Designing a minibinder for a Rickettsia DeoR-like helix-turn-helix domain protein

Target sequence: MSRAERINALIVKWQIKVGSNRSNSVDQEIIKNLAVTPFCTINNISKKFSVAFTTAQRAINKLEKLGIILQTSTGKRDKIYCATDILKILEEPTRITENLNS

Starting binder sequence: MKRKLTKKEEKEKEEALKYLFDLMKIYAKGFEMVYEEGGTNVEAYKFLGEAFNRMFNRFIKVAAL

Predicted starting complex, target first:
């Protein structure tokens, strides 16, 4: 299975895990966006999807609780979150890079 | 002295270089987001910088084939 297919499978799994209803529309949009850019901040989400900061914060907190995204730092200010499962797939060695590790 | 790559290996090299370059661009987008948040989150910069350097080092090794 290609890396793109594996990432798409994660997206679908996460969308199911979050569920579909009116209060989850931002959650769904964030998850789809992680396939393109596996990083987000509360401000970036608020601006990108035209939602209040508190709405974006609530969505990000939910995704963090579910293990979909993780904060990259211990600080409380200027937080950046990443989809570490996507990053792990993206960074997997290829056949030609495995030959270089000898 | 490097051995000559097969046509299949040359294609794999080209694909790997493009892939690694695109992945470095993804990490660069992360840097941009940290900068836009005010640029004070040193731990985030270090995380992204280490990841970027891993991909850059692989890129250089593949390019040298």
């Amino acid at each position: 299975m290609s890396r793109a297919e594996r990432i798409n499978a994660l997206i679908v799994k996460w969308q199911i895990k979050v569920g579909s209803n009116r209060s989850n529309s931002v959650d769904q949009e964030i998850i789809k966006n992680l396939a393109v850019t596996p990083f987000c901040t509360i401000n970036n989400i608020s601006k990108k999807f035209s939602v209040a900061f508190t709405t974006a914060q609530r969505a990000i907190n939910k995704l963090e609780k579910l293990g979909i995204i993780l904060q990259t730092s211990t600080g409380k200010r200027d937080k950046i979150y990443c989809a570490t499962d996507i990053l792990k797939i993206l960074e997997e060695p290829t056949r030609i890079t495995e030959n270089l590790n000898s | 002295m490097k051995r000559k790559l097969t046509k299949k290996e040359e294609k794999e090299k080209e694909e790997a270089l493009k892939y690694l370059f695109d992945l470095m661009k993804i990490y660069a987008k992360g840097f941009e987001m940290v900068y836009e948040e005010g640029g004070t989150n040193v731990e985030a910069y270090k995380f992204l910088g280490e990841a970027f350097n891993r991909m850059f080092n692989r890129f250089i090794k593949v390019a040298a084939l």

All structures and outcomes described here are computed predictions of the binding interface, not measurements.

1. As a variant of the starting design, V62M is predicted to be an equally effective binder. The valine, in the binder's second helix, only grazes target T97, whereas the longer methionine rests against target I96 and E98. Binder E9 and E12 also reach target I96. The added contact brings no evident benefit, and the starting design remains the current lead.

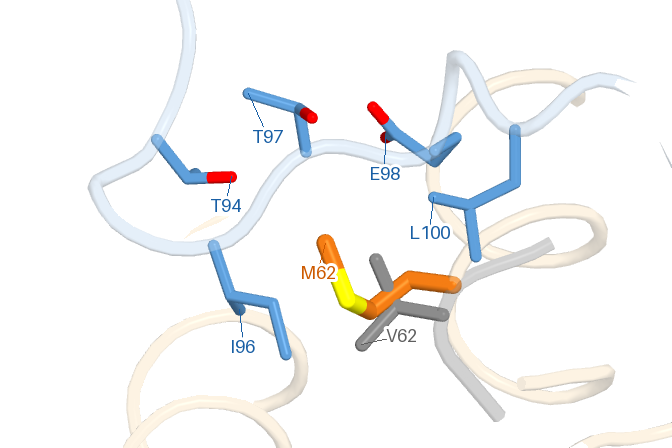
V62M is shown with target I96, T97 and E98, with the old side chain in gray, the new one in orange and target residues in blue. Dashes in these pictures mark polar contacts in a single prediction; the text follows the consensus of the predictions, so the two can differ.

2. With K61R applied, binding is presumably maintained. This second-helix lysine only brushes target L100, and arginine, which keeps the positive charge, finds no lasting partner. Binder Y19 also loses its hydrogen bond to target R3, at no apparent cost. The edit is not kept.

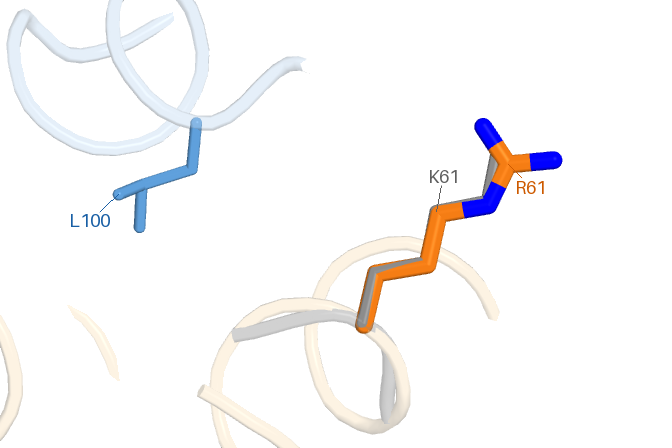
K61R is shown with target L100.

3. For the A44P mutant, the modelled interface binds no differently. Alanine lies at the edge of contact with target T72, S73 and I80, while proline settles against I80. Binder E37 loses touch with target D78, and binder N41 loses its hydrogen bond to target S73. Proline is probably tolerated because it falls near the start of the second helix, where its missing backbone NH matters little. The current lead stands.

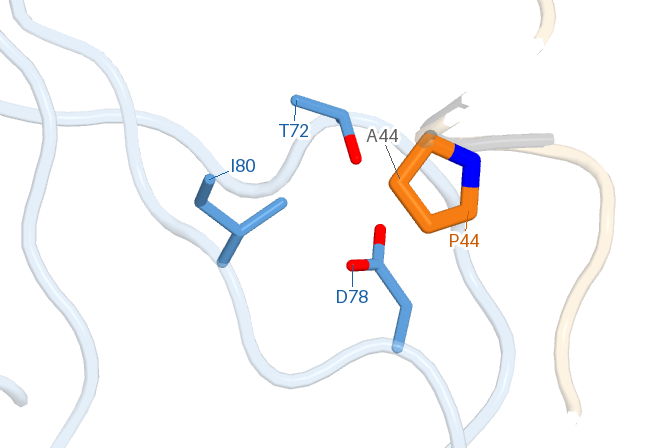
A44P is shown with target T72, D78 and I80.

4. If E37Q is tested, it should come out level with the current lead. Near the end of the first helix, the glutamate hydrogen-bonds to target T41 and N43 but lies close to the like charge of target D78. Neutral glutamine removes that repulsion and bonds instead to the backbone of target D78 and K79. The trade appears even, and E37 stays.

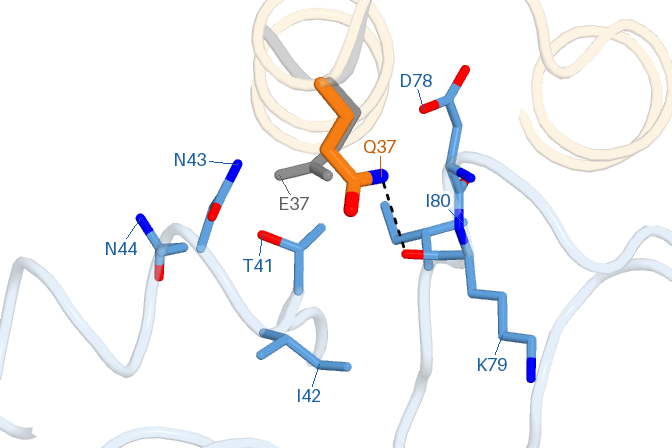
E37Q is shown with target T41, N43, D78 and K79.

5. As a variant of the current lead, L48K is predicted to be a far weaker binder. Both side chains reach from the second helix to target F39, but lysine brings a charge to an aromatic surface that suits leucine, and the cost of stripping water from that charge is a likely cause. Binder L23 also loses contact with target E91, and binder E37 and T40 with target D78. The edit is rejected.

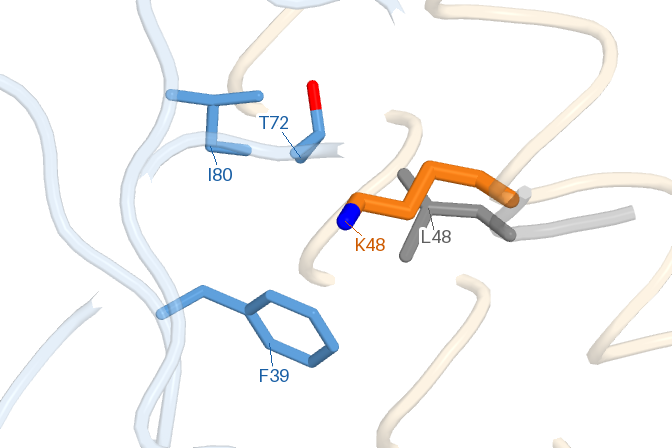
L48K is shown with target F39, T72 and I80.

6. With E43D applied, binding is expected to hold steady. At the start of the second helix, glutamate lies against target S73 and hydrogen-bonds to the side chain and backbone of target T74. The shorter aspartate retains only the S73 contact, suggesting that the bonds to T74 contribute little. The current lead is unchanged.

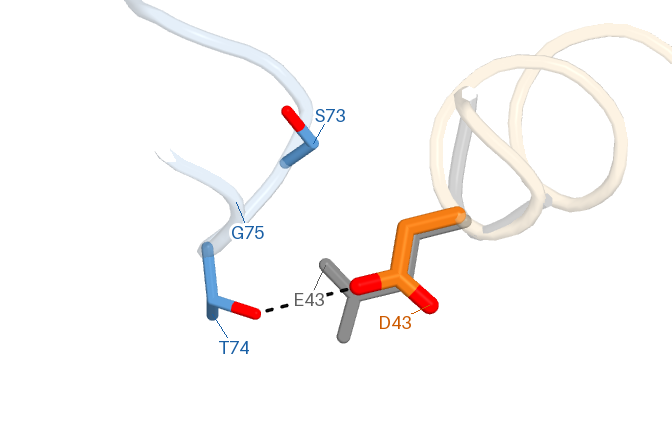
E43D is shown with target S73, T74 and G75.

7. The M55L mutant forms an interface that is predicted to bind no differently. Methionine in the second helix leans on target E91, which the shorter, branched leucine scarcely reaches, and elsewhere binder M33 gains contact with target N44. Nonpolar contact with this glutamate seems to be worth little. The edit is set aside.

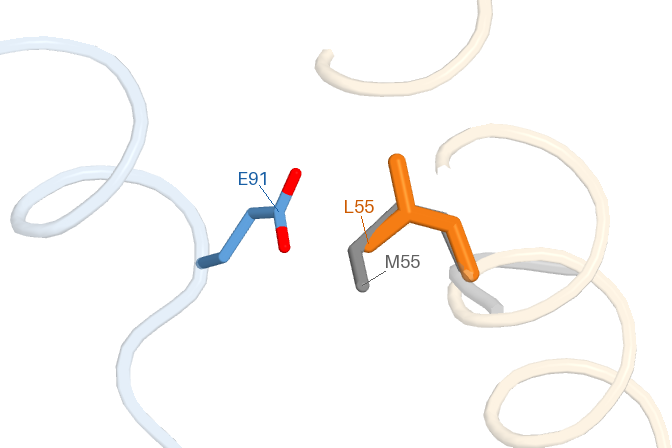
M55L is shown with target E91.

8. If R54F is tested, it should fall behind the current lead. The second-helix arginine forms a salt bridge with target E91, whereas phenylalanine only skims it, and binder Y27 no longer lies against E91 either. A wholly nonpolar ring may be a poor neighbor for the carboxylate. R54 is retained.

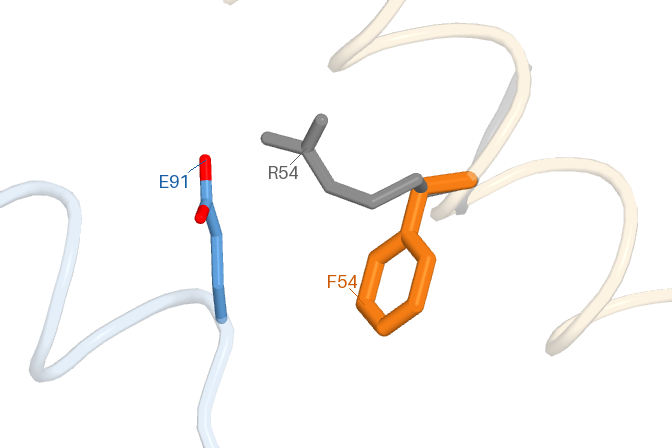
R54F is shown with target E91.

9. V62I is predicted to be as effective a binder as the current lead. Isoleucine extends the valine's faint contact with target T97 to T94 and I96, without fitting closely against any of them. Binder E12 loses its salt bridge to target R95. As with methionine, extra nonpolar bulk here makes no clear difference, and V62 stays.

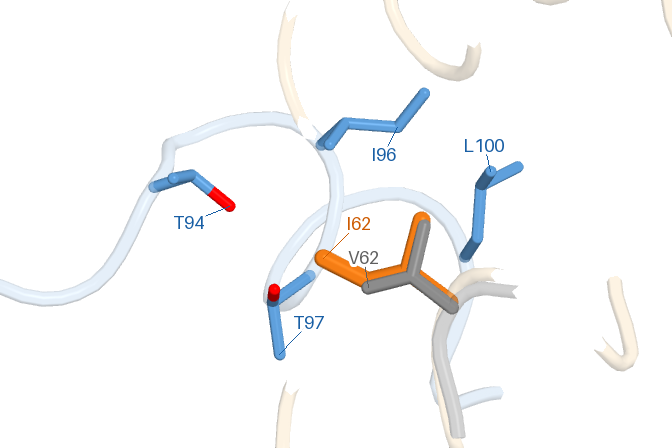
V62I is shown with target T94, I96 and T97.

10. With Y19H applied, binding is predicted to be enhanced. Tyrosine in the first helix lies against target R3 and hydrogen-bonds to both R3 and the backbone of target L90. Histidine preserves these interactions and also nestles against L90, so the smaller polar ring may fit the site more closely. Elsewhere, binder M33 gains contact with target N44, and binder N41 rests against target D78. This mutant becomes the current lead.

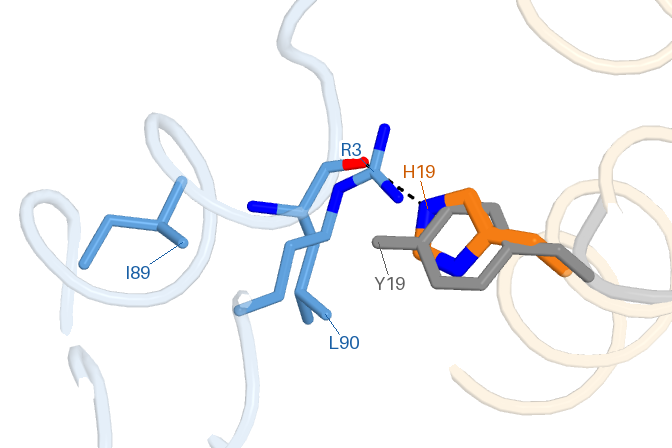
Y19H is shown with target R3, I89 and L90.

11. For the I26V mutant, the computed interface binds no differently from that of the current lead. Both side chains sit in the first helix against target P38 and F39, so the smaller valine apparently covers this hydrophobic patch adequately. Binder N41 eases away from target D78. The edit is not carried forward.

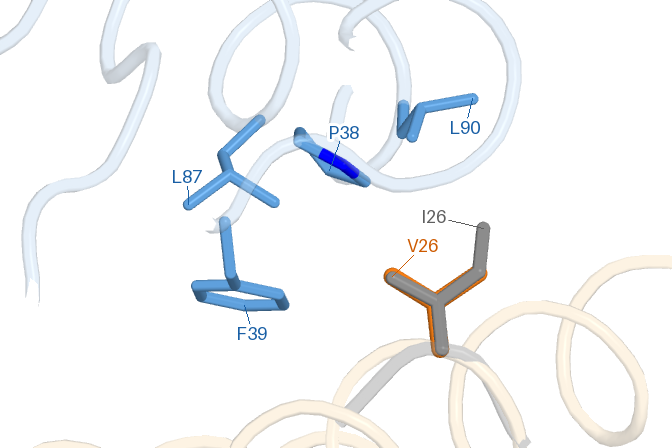
I26V is shown with target P38 and F39.

12. If tested, E43Q should finish level with the current lead. Glutamine has the same reach as glutamate and reproduces its contact with target S73 and its hydrogen bonds to target T74, although binder N41 again fits less closely against target D78. The negative charge appears unnecessary at this position. E43 remains.

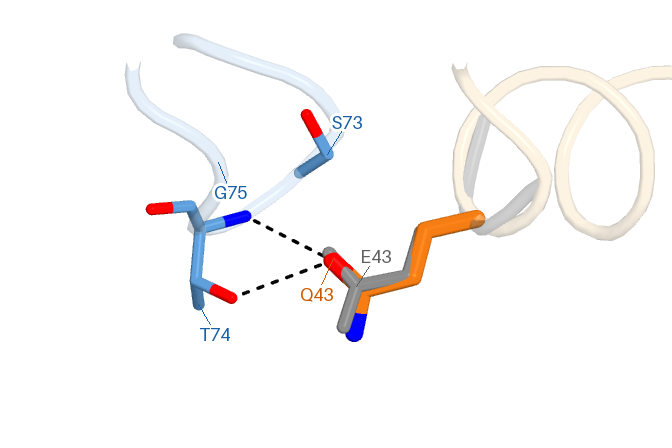
E43Q is shown with target S73, T74 and G75.

13. As a variant of the current lead, M33D is expected to be a weaker binder. Methionine stretches from the first helix across target F39, C40 and N44, whereas aspartate makes only glancing contact with N44. Binder E37 also loses its hydrogen bond to target N43. A short, charged side chain probably cannot replace the nonpolar cover over this surface, and the edit is dropped.

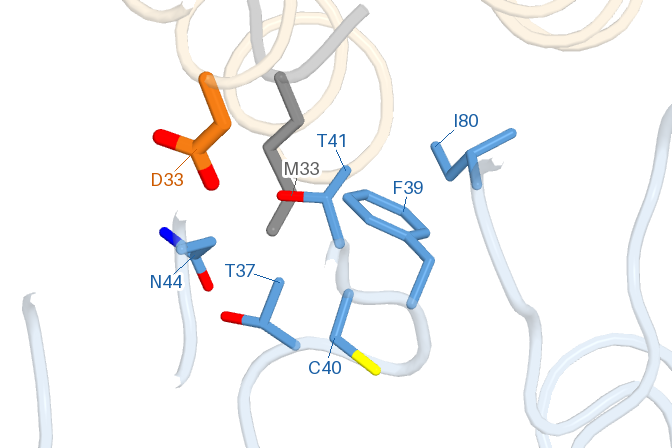
M33D is shown with target F39, C40 and N44.

14. With R54H applied, binding is presumably maintained. The salt bridge to target E91 disappears, and histidine makes no persistent target contact. Binder Y27 no longer rests on E91, nor binder M33 on target C40 and N44, while binder E9 and E12 gain contact with target I96. The salt bridge thus seems dispensable, and the predicted penalty for phenylalanine may owe more to its nonpolar character. The current lead keeps R54.

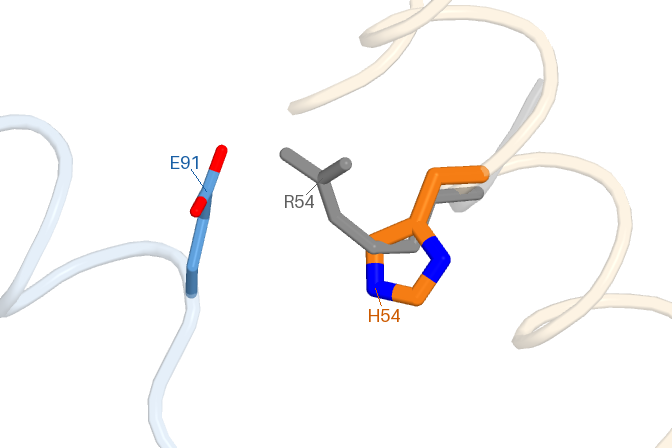
R54H is shown with target E91.

15. For the G30M mutant, the modelled interface binds worse. Glycine in the first helix lies just within reach of target F39 and I80. Methionine presses against F39, but binder Y27 loses its own contact with that ring, and binder E37 parts from target N43. The large side chain probably crowds a place where glycine lets the helix approach closely. The edit is rejected.

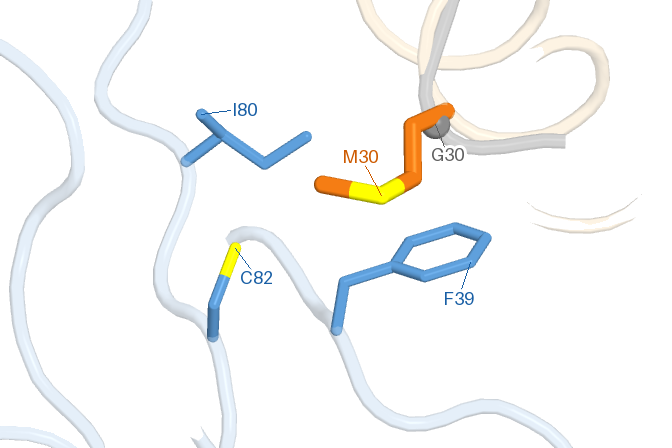
G30M is shown with target F39, I80 and C82.

16. If M33T is tested, it should trail the current lead. Threonine gives up the methionine's contacts with target F39, C40 and N44 and merely brushes target T41. Binder E37 also sits less closely against target N43. Since neutral threonine and charged aspartate both fare poorly, lost length and nonpolar surface are the likely common cause. M33 is kept.

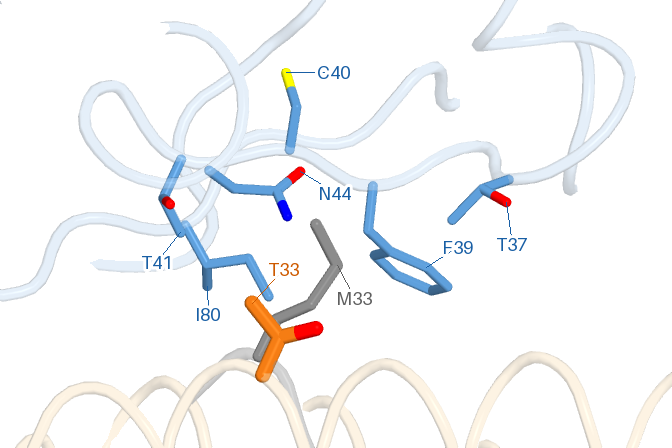
M33T is shown with target F39, C40, T41 and N44.

17. As a variant of the current lead, M55Q is predicted to be a stronger binder. Glutamine lies against target E91 as methionine does, and its amide adds a hydrogen bond to it, which plausibly suits an acidic partner better than nonpolar contact alone. Binder R58 gains a hydrogen bond to the backbone of target E92 and binder A16 meets target T94, while binder K61 leaves target L100. The edit joins Y19H in the current lead.

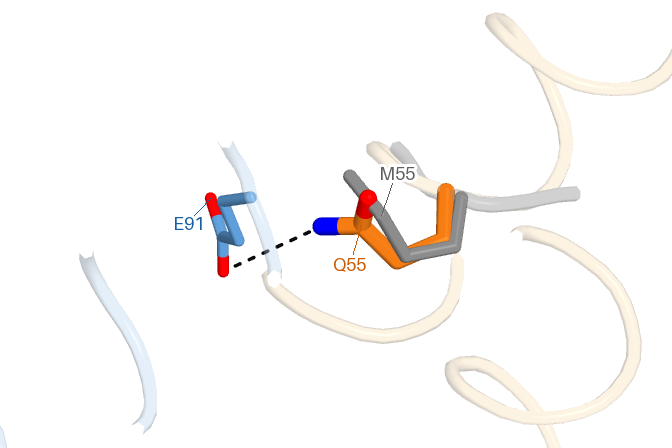
M55Q is shown with target E91.

18. With Q55H applied, predicted binding is greatly reduced. Histidine, like glutamine, touches and hydrogen-bonds to target E91, so the local contacts do not explain the drop. Farther away, binder A16 loses target T94 and binder M33 loses target C40 and N44, although binder E12 regains its salt bridge to target R95. The rigid ring may shift how the binder sits, but this is uncertain. Q55 is retained.

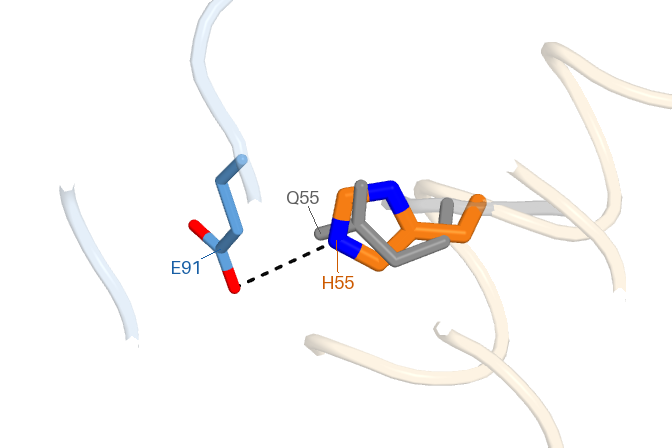
Q55H is shown with target E91.

The best design overall carries Y19H and M55Q. It is predicted to bind far better than the starting design, and its interface is modelled with confidence.

Final binder sequence: MKRKLTKKEEKEKEEALKHLFDLMKIYAKGFEMVYEEGGTNVEAYKFLGEAFNRQFNRFIKVAAL

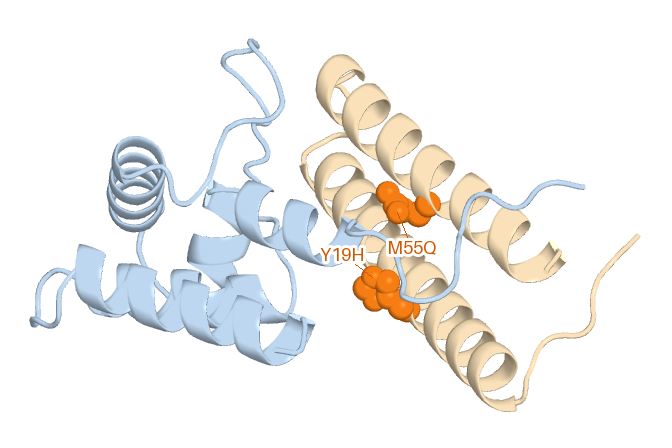
The whole final complex is shown with the target in pale blue, the binder in pale orange and the side chains that differ from the start as orange spheres.

The predictions favor a binder that covers target F39 with nonpolar side chains and meets target E91 with polar ones. Around F39, they favor leucine at binder position 48, a long methionine at 33, isoleucine or valine at 26, and the room left by glycine at 30. At E91, they favor a flexible, hydrogen-bonding glutamine at binder position 55, with arginine or histidine at 54. Binder Y27 spans both sites, and binder R58 bonds to the target backbone at E91 and E92, though neither is varied here. Against target R3 and L90, histidine is preferred to tyrosine at binder position 19.

Binder positions 37, 43, 44, 61 and 62 accept the edits tried with no clear predicted gain or loss. The predictions argue most strongly against lysine at binder position 48 and histidine at 55, and also against short polar residues at 33, a bulky side chain at 30 and phenylalanine at 54.